The target was a VanZ family protein from a Verrucomicrobiales bacterium.

Target sequence: MLKRSRFWAVLVGIWAVTLWFLSERQHVMTGPEIPHMDKVLHAGYFTLGSAAFYSMLRWSLRRFSPVALLWGTLLFAAGVGALDEFHQSFVPGRSGNDLGDWLADLTGGVIGLTVGRKLAGWLNRRSPAGGGR

Starting binder sequence: EEEIARLIIEIFILFFLLHLVYQDIQEVRHQGGPGSPEEIRRLRPRFRRLIRRLIRAIREFIRILA

Structure prediction before any mutation:
Amino acid sequence: MLKRSRFWAVLVGIWAVTLWFLSERQHVMTGPEIPHMDKVLHAGYFTLGSAAFYSMLRWSLRRFSPVALLWGTLLFAAGVGALDEFHQSFVPGRSGNDLGDWLADLTGGVIGLTVGRKLAGWLNRRSPAGGGR
Amino acid sequence: EEEIARLIIEIFILFFLLHLVYQDIQEVRHQGGPGSPEEIRRLRPRFRRLIRRLIRAIREFIRILA
């Protein structure tokens, strides 16, 4: 299951839908209750999405090079983060193009890439003989 | 593998719920209506429980990957 690109593709799809939903709901004008919690939530959520996207590419039947996996995941996070900020510009009471939120998304992208790489290594150690193929 | 798959799904769900509850708290704080103190008193414990569950799930995930 975890070595199948389709599993991760479904998670990426669900992640994207829920991201859209959360962006439609959020209206934060000023003063978060917990300092920087908005940034933590952005970074954390993009960690989840980026790890799933990395894994989708990693277990694809196409053999992506390590460089392609790295930049594909980072560009995914950067691109989706930018689209999310653009989408927020249409939500009443939201100010789109928040650089801080986009940078938090990228931070999540880096962390997610690392998580995806470590998970891939763990999966290979658990199924060395037959499971790896 | 089944254990880690369950943790991954759990972490996704918990993070989504955590985001929702945080947004609800922020919306109630922003509006500040007559019922706001009662709503916040109900929402904050839920937020804290979700954080604790999420941190526990993440720690277990990291522990398994170690």
């Amino acid at each position: 299951m975890l070595k199948r690109s389709r599993f991760w593709a479904v998670l990426v799809g669900i992640w994207a839908v829920t991201l859209w939903f959360l962006s439609e709901r959020q209206h934060v004008m000023t003063g978060p209750e917990i300092p920087h919690m908005d940034k933590v939530l952005h970074a954390g959520y993009f960690t989840l999405g980026s790890a799933a996207f990395y894994s989708m590419l990693r277990w694809s039947l196409r053999r992506f090079s390590p460089v392609a996996l790295l930049w594909g995941t980072l560009l995914f996070a950067a691109g989706v983060g930018a689209l999310d900020e653009f989408h927020q510009s249409f939500v009443p009471g939201r100010s789109g193009n928040d650089l801080g939120d986009w940078l938090a998304d990228l931070t999540g992208g880096v962390i997610g890439l690392t998580v995806g790489r470590k998970l891939a290594g763990w999966l290979n150690r658990r199924s060395p003989a037959g499971g790896g193929r | 593998e089944e254990e880690i798959a369950r943790l991954i799904i759990e972490i996704f769900i918990l993070f989504f719920l955590l985001h929702l509850v945080y947004q609800d708290i922020q919306e109630v704080r922003h509006q500040g209506g007559p019922g706001s103190p009662e709503e916040i008193r109900r929402l904050r414990p839920r937020f804290r429980r979700l954080i604790r569950r999420l941190i526990r799930a993440i720690r277990e995930f990291i522990r398994i990957l170690a």

Every structure and outcome below was predicted by computer, and none was tested in the lab.

The first mutant, I11L, left the modelled interaction about as strong as in the starting design, which served as the initial reference. In the binder's first helix, I11 had rested against target L48, whereas leucine only grazed it, and binder F15 lost touch with target L41. Trading one aliphatic side chain for its isomer was apparently tolerated, but it was not kept.

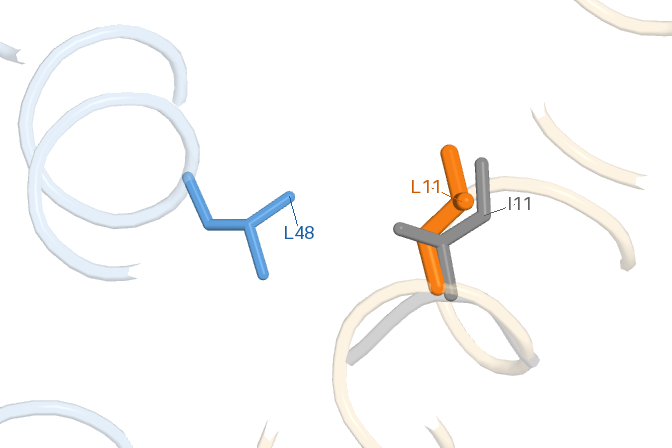
I11L beside target L48, with the old side chain in gray, the new one in orange and target residues in blue. Each close-up shows one of several predicted models, with close polar atoms joined by dashes; the discussion ignores those that don't recur across predictions.

E27M also had a neutral predicted effect. Farther along the same helix, the glutamate had merely brushed target H27. Methionine found a nonpolar partner in target M29, while binder L20 lost contact with target F21. The reference stayed the same.

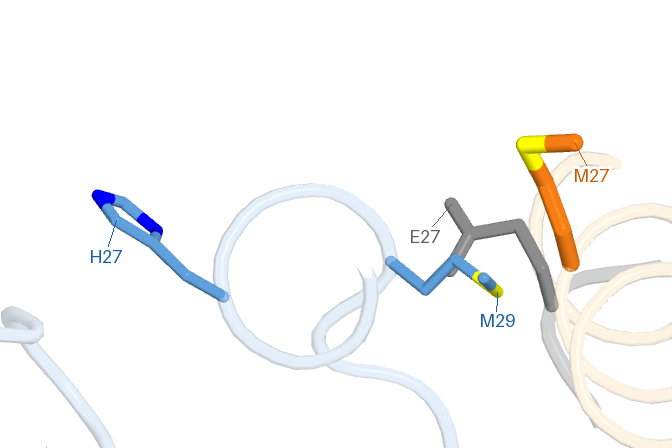
E27M with target H27 and M29.

With I4R/I8E, the modelled interaction got weaker. Binder I4 had leaned on target W122, and I8 on target L2 and W8, but the mutant could not be placed reliably on the target. Charged groups probably suited these greasy surfaces poorly, though neither replacement was tested alone.

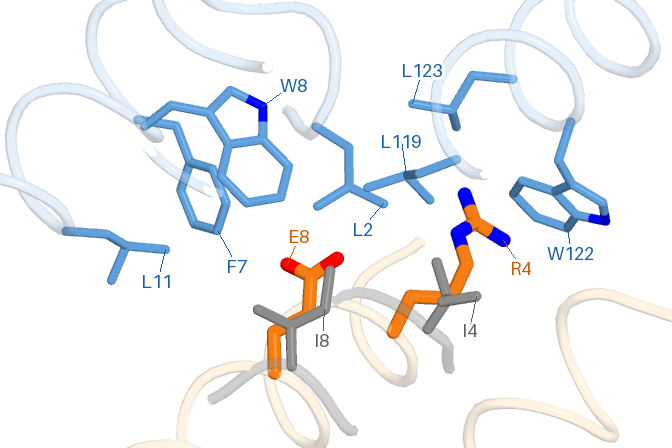
I4R/I8E among target L2, F7, W8, L11, L119, W122 and L123.

H19Q made no real difference to the prediction and was set aside. Glutamine, polar and similar in length to histidine, kept the contacts with target L22 and L41. A new hydrogen bond from binder Y22 to target D38 brought no evident benefit.

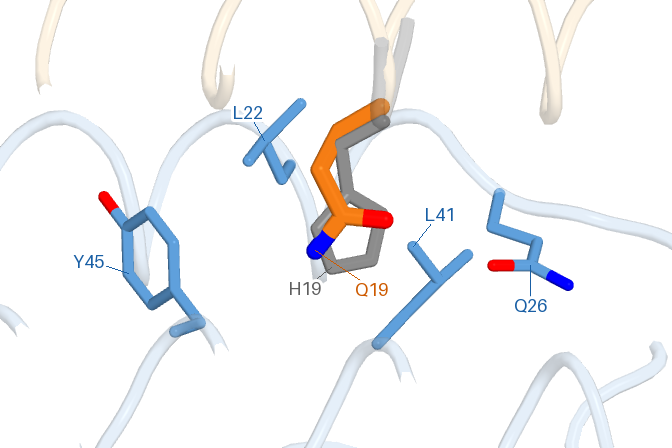
H19Q with target L22, Q26, L41 and Y45.

For L20K, the predicted effect was positive. The leucine had sat against target F21, L22 and R25, while lysine made only light contact with the latter two. Nearby, binder F16 moved from target F21 and L22 to W15 and Y45, and binder I9 reached target F7, although binder L18 lost target L41. The gain may have come from this reseating of the first helix more than from the lysine's own contacts. This mutant became the reference.

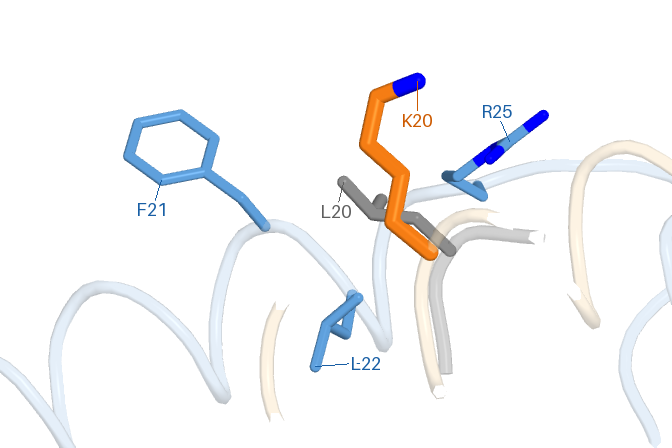
L20K beside target F21, L22 and R25.

F15Q weakened the modelled interaction. The phenylalanine, in the middle of the first helix, had covered target L41, G44, Y45 and L48. Glutamine kept all but L41, and binder F16 slipped from target W15 and Y45 back to L22. Glycine leaves room on a helix surface, and a broad ring probably filled the space over G44 better than a slim, polar side chain.

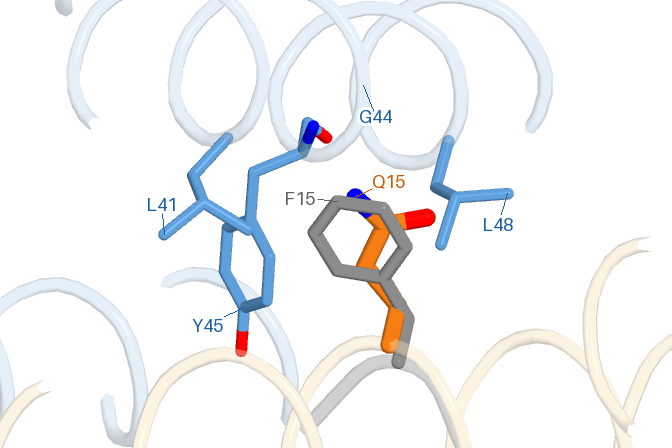
F15Q facing target L41, G44, Y45 and L48.

The predicted effect of E27P was negative. In the current reference, binder E27 formed a salt bridge with target R25, whereas proline had no lasting partner. Binder R29 also loosened from target E33. Proline removed the charge and, lacking a backbone amide hydrogen, may have disturbed the helix as well.

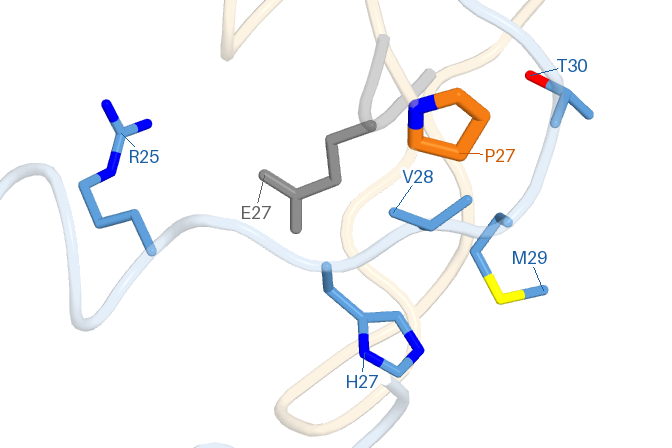
E27P near target R25, H27, V28, M29 and T30.

F15L/R29Y gave a weaker modelled interaction. Like glutamine, leucine at position 15 stayed against target G44, Y45 and L48 but missed L41, and binder F16 again left target W15. At position 29, tyrosine replaced the arginine's salt bridge to target E33 with a hydrogen bond. Either the smaller side chain or the lost charge could have been responsible.

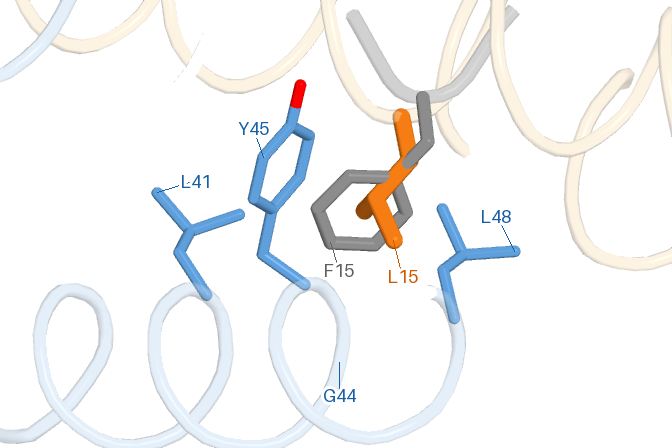
F15L with target L41, G44, Y45 and L48.

I11F had a negative predicted effect. The ring made fuller contact with target L48 than isoleucine did, but binder I8, I9 and F15 lost their respective contacts with target L2, F7 and L41. Since leucine had been tolerated here, the extra bulk may have nudged the helix out of place.

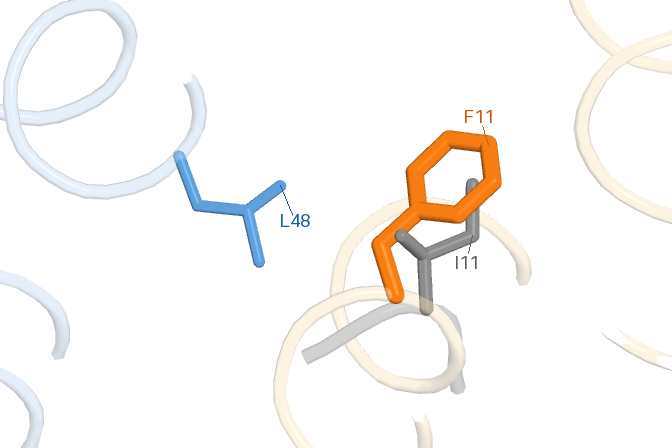
I11F next to target L48.

The modelled interaction got weaker with E1K/E27D. At the binder's N-terminus, E1 had lain against target L2 and L123, while lysine only skimmed target R126, which carries the same charge. Aspartate at position 27 preserved the salt bridge with target R25. That made the charge reversal the likelier cause, although the pair was not separated.

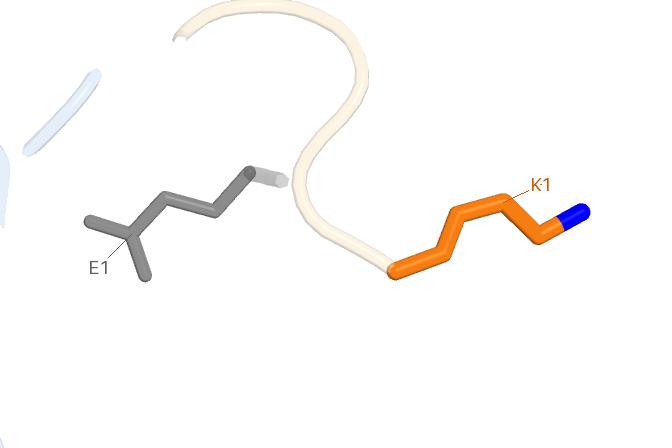
E1K, with the old binder laid onto the new pose and no target residue close enough to be drawn.

E1D strengthened the modelled interaction and became the new reference, carrying L20K with it. Aspartate gave up the closer contacts with target L2 and L123 and lay lightly against L2, W122 and R126. In the binder's second helix, F61 gained contact with target L119. A short acidic side chain may have suited the neighborhood of R126, but such light contacts did not fully explain the gain.

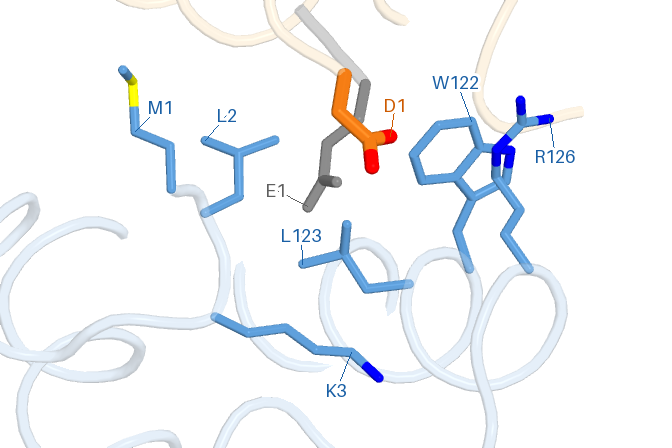
E1D among target M1, L2, K3, W122, L123 and R126.

For A5M/Y22E, the predicted effect was negative. Methionine added target M1 to the alanine's contacts with L2 and F7, but binder I4 and I8 lost target L2, and I9 lost F7. Binder Y22 had hydrogen-bonded to the backbone of target E33 and nestled against E33, M37 and L41; glutamate touched only P32 and L41. Crowding at position 5 and an acid in place of the ring near E33 were both plausible causes.

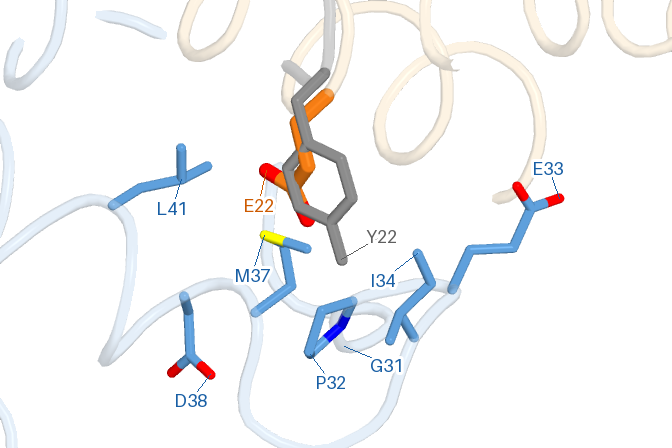
Y22E with target G31, P32, E33, I34, M37, D38 and L41.

H19N/G33Y left the prediction essentially unchanged and was not kept. The shorter asparagine held on to target L22 but not L41. Position 33, in the loop between the binder's helices, had no persistent target contact as either glycine or tyrosine.

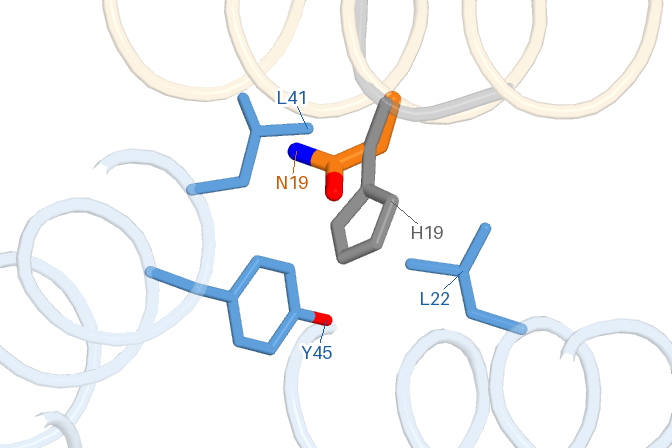
H19N with target L22, L41 and Y45.

I25P made the modelled interaction much weaker. The isoleucine had only glanced off target E33, and proline lay against target R25 instead. Binder Y22 and Q23 lost their hydrogen bonds to the backbone of target E33 and L22, respectively. Proline probably distorted the helix that positioned them, which would explain how a residue with so little contact could matter so much.

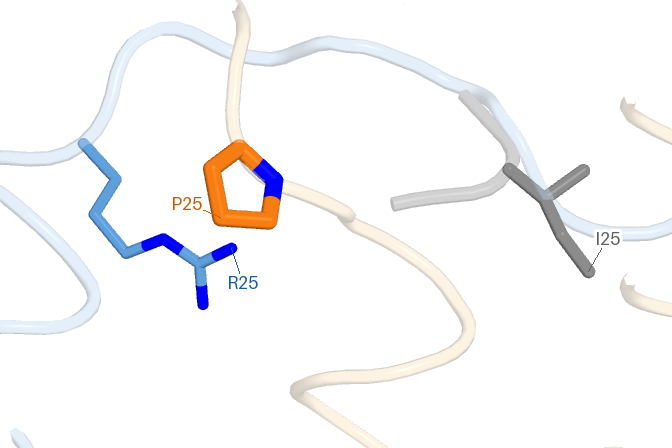
I25P and target R25, with the old binder laid onto the new pose.

D24A had a strongly negative predicted effect. The aspartate had formed a salt bridge with target R25, and alanine made no lasting contact. Binder F16 also left target I14, W15 and Y45 for L22. Because alanine is comfortable in helices, the lost charge pair was the likely cause, suggesting that it helped anchor the whole helix.

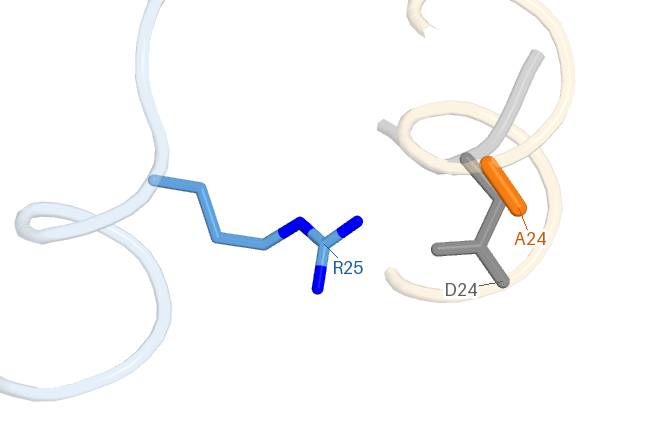
D24A opposite target R25.

With R29K/I62F, the modelled interaction got stronger. Binder R29 had touched target E33 and hydrogen-bonded to the backbone of G31, whereas lysine formed a salt bridge with E33. In the second helix, I62 had had no regular partner, but phenylalanine reached target V115 and K118, whose long side chain offers nonpolar surface. Either or both could have helped, and both were carried into the new reference.

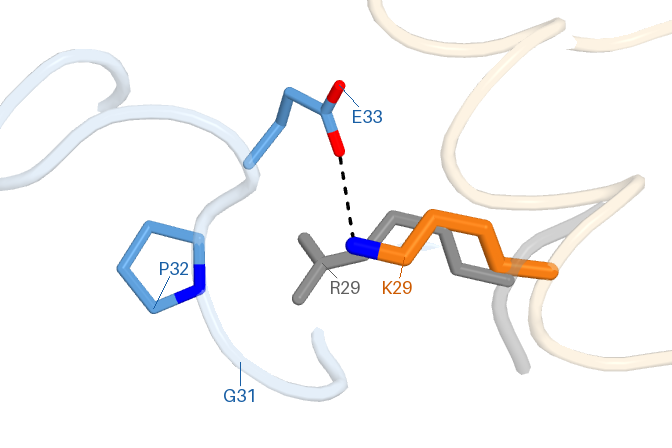
R29K beside target G31, P32 and E33.

H19N/E27M produced a weaker modelled interaction. Asparagine retained the contacts with target L22 and L41, while methionine exchanged the salt bridge to target R25 for contact with V28. H19N had been tolerated in another pair, so suspicion fell on position 27. E27M had been neutral in the starting design, but there the glutamate had no salt bridge to lose.

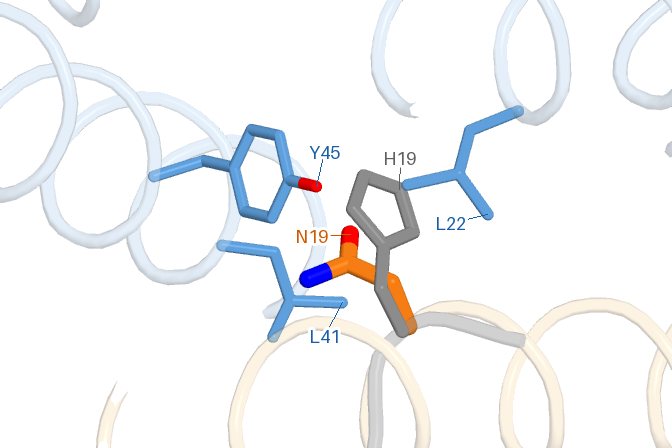
H19N near target L22, L41 and Y45.

The predicted effect of I4L/F15Q was negative. Leucine at position 4 kept target W122 and added L2. Glutamine at position 15 again missed target L41, and binder F16 withdrew from target I14, W15 and Y45. The resemblance to the earlier F15Q mutant pointed to the missing ring.

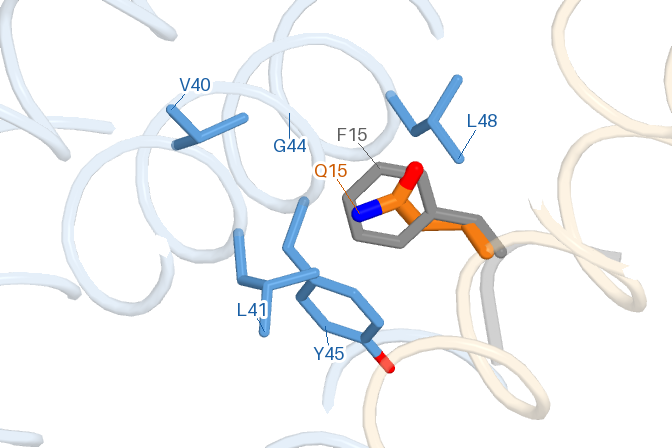
F15Q with target V40, L41, G44, Y45 and L48.

F15Q alone, made on the current reference, also weakened the modelled interaction. Position 15 lost target L41, and binder F16 shifted from target I14 and W15 toward L22. This replacement was thus enough to lower the predicted affinity without I4L.

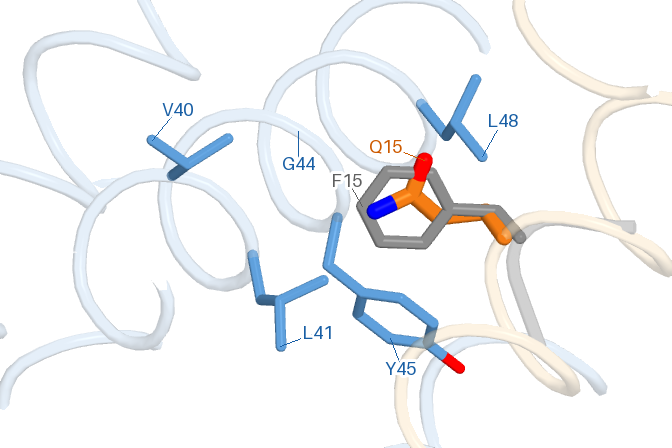
F15Q against target V40, L41, G44, Y45 and L48.

The best design overall was therefore E1D/L20K/R29K/I62F. Its modelled interaction was much stronger than the starting design's, and its interface was predicted with confidence.

Final binder sequence: DEEIARLIIEIFILFFLLHKVYQDIQEVKHQGGPGSPEEIRRLRPRFRRLIRRLIRAIREFFRILA

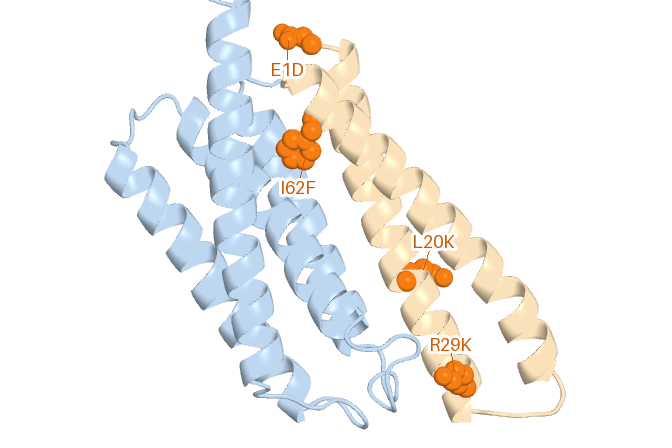
The final complex, with the target in pale blue, the binder in pale orange and the side chains that differ from the start as orange spheres.

Against this target, the predictions favored a hydrophobic face along the binder's first helix. I4 and I8 covered target W122, L2 and W8, while F12, F15 and F16 lay across the helical surface that included target L11, W15, L41, Y45 and L48. Position 15 did best as phenylalanine. Lysine was preferred over leucine at position 20, perhaps because it let F16 settle against target W15 and Y45. From the second helix, F61, F62, I64 and L65 added nonpolar contact with target V115, K118, L119 and W122.

Around that core, the predictions favored complementary charges: acids at binder positions 24 and 27 for target R25, a positive side chain at 29 for target E33, and aspartate at 1, which formed a salt bridge with target R126 in the final model. Binder Y22 and Q23 supplied hydrogen bonds to the target's backbone, and position 19 accepted other polar side chains.

The predictions argued against proline at binder positions 25 and 27, removing the acid at 24, shrinking the side chain at 15 and putting a bulky ring at 11. Less certainly, because they were only tried in pairs, they also disfavored charges at 4 and 8, lysine at 1, methionine at 5 and glutamate at 22.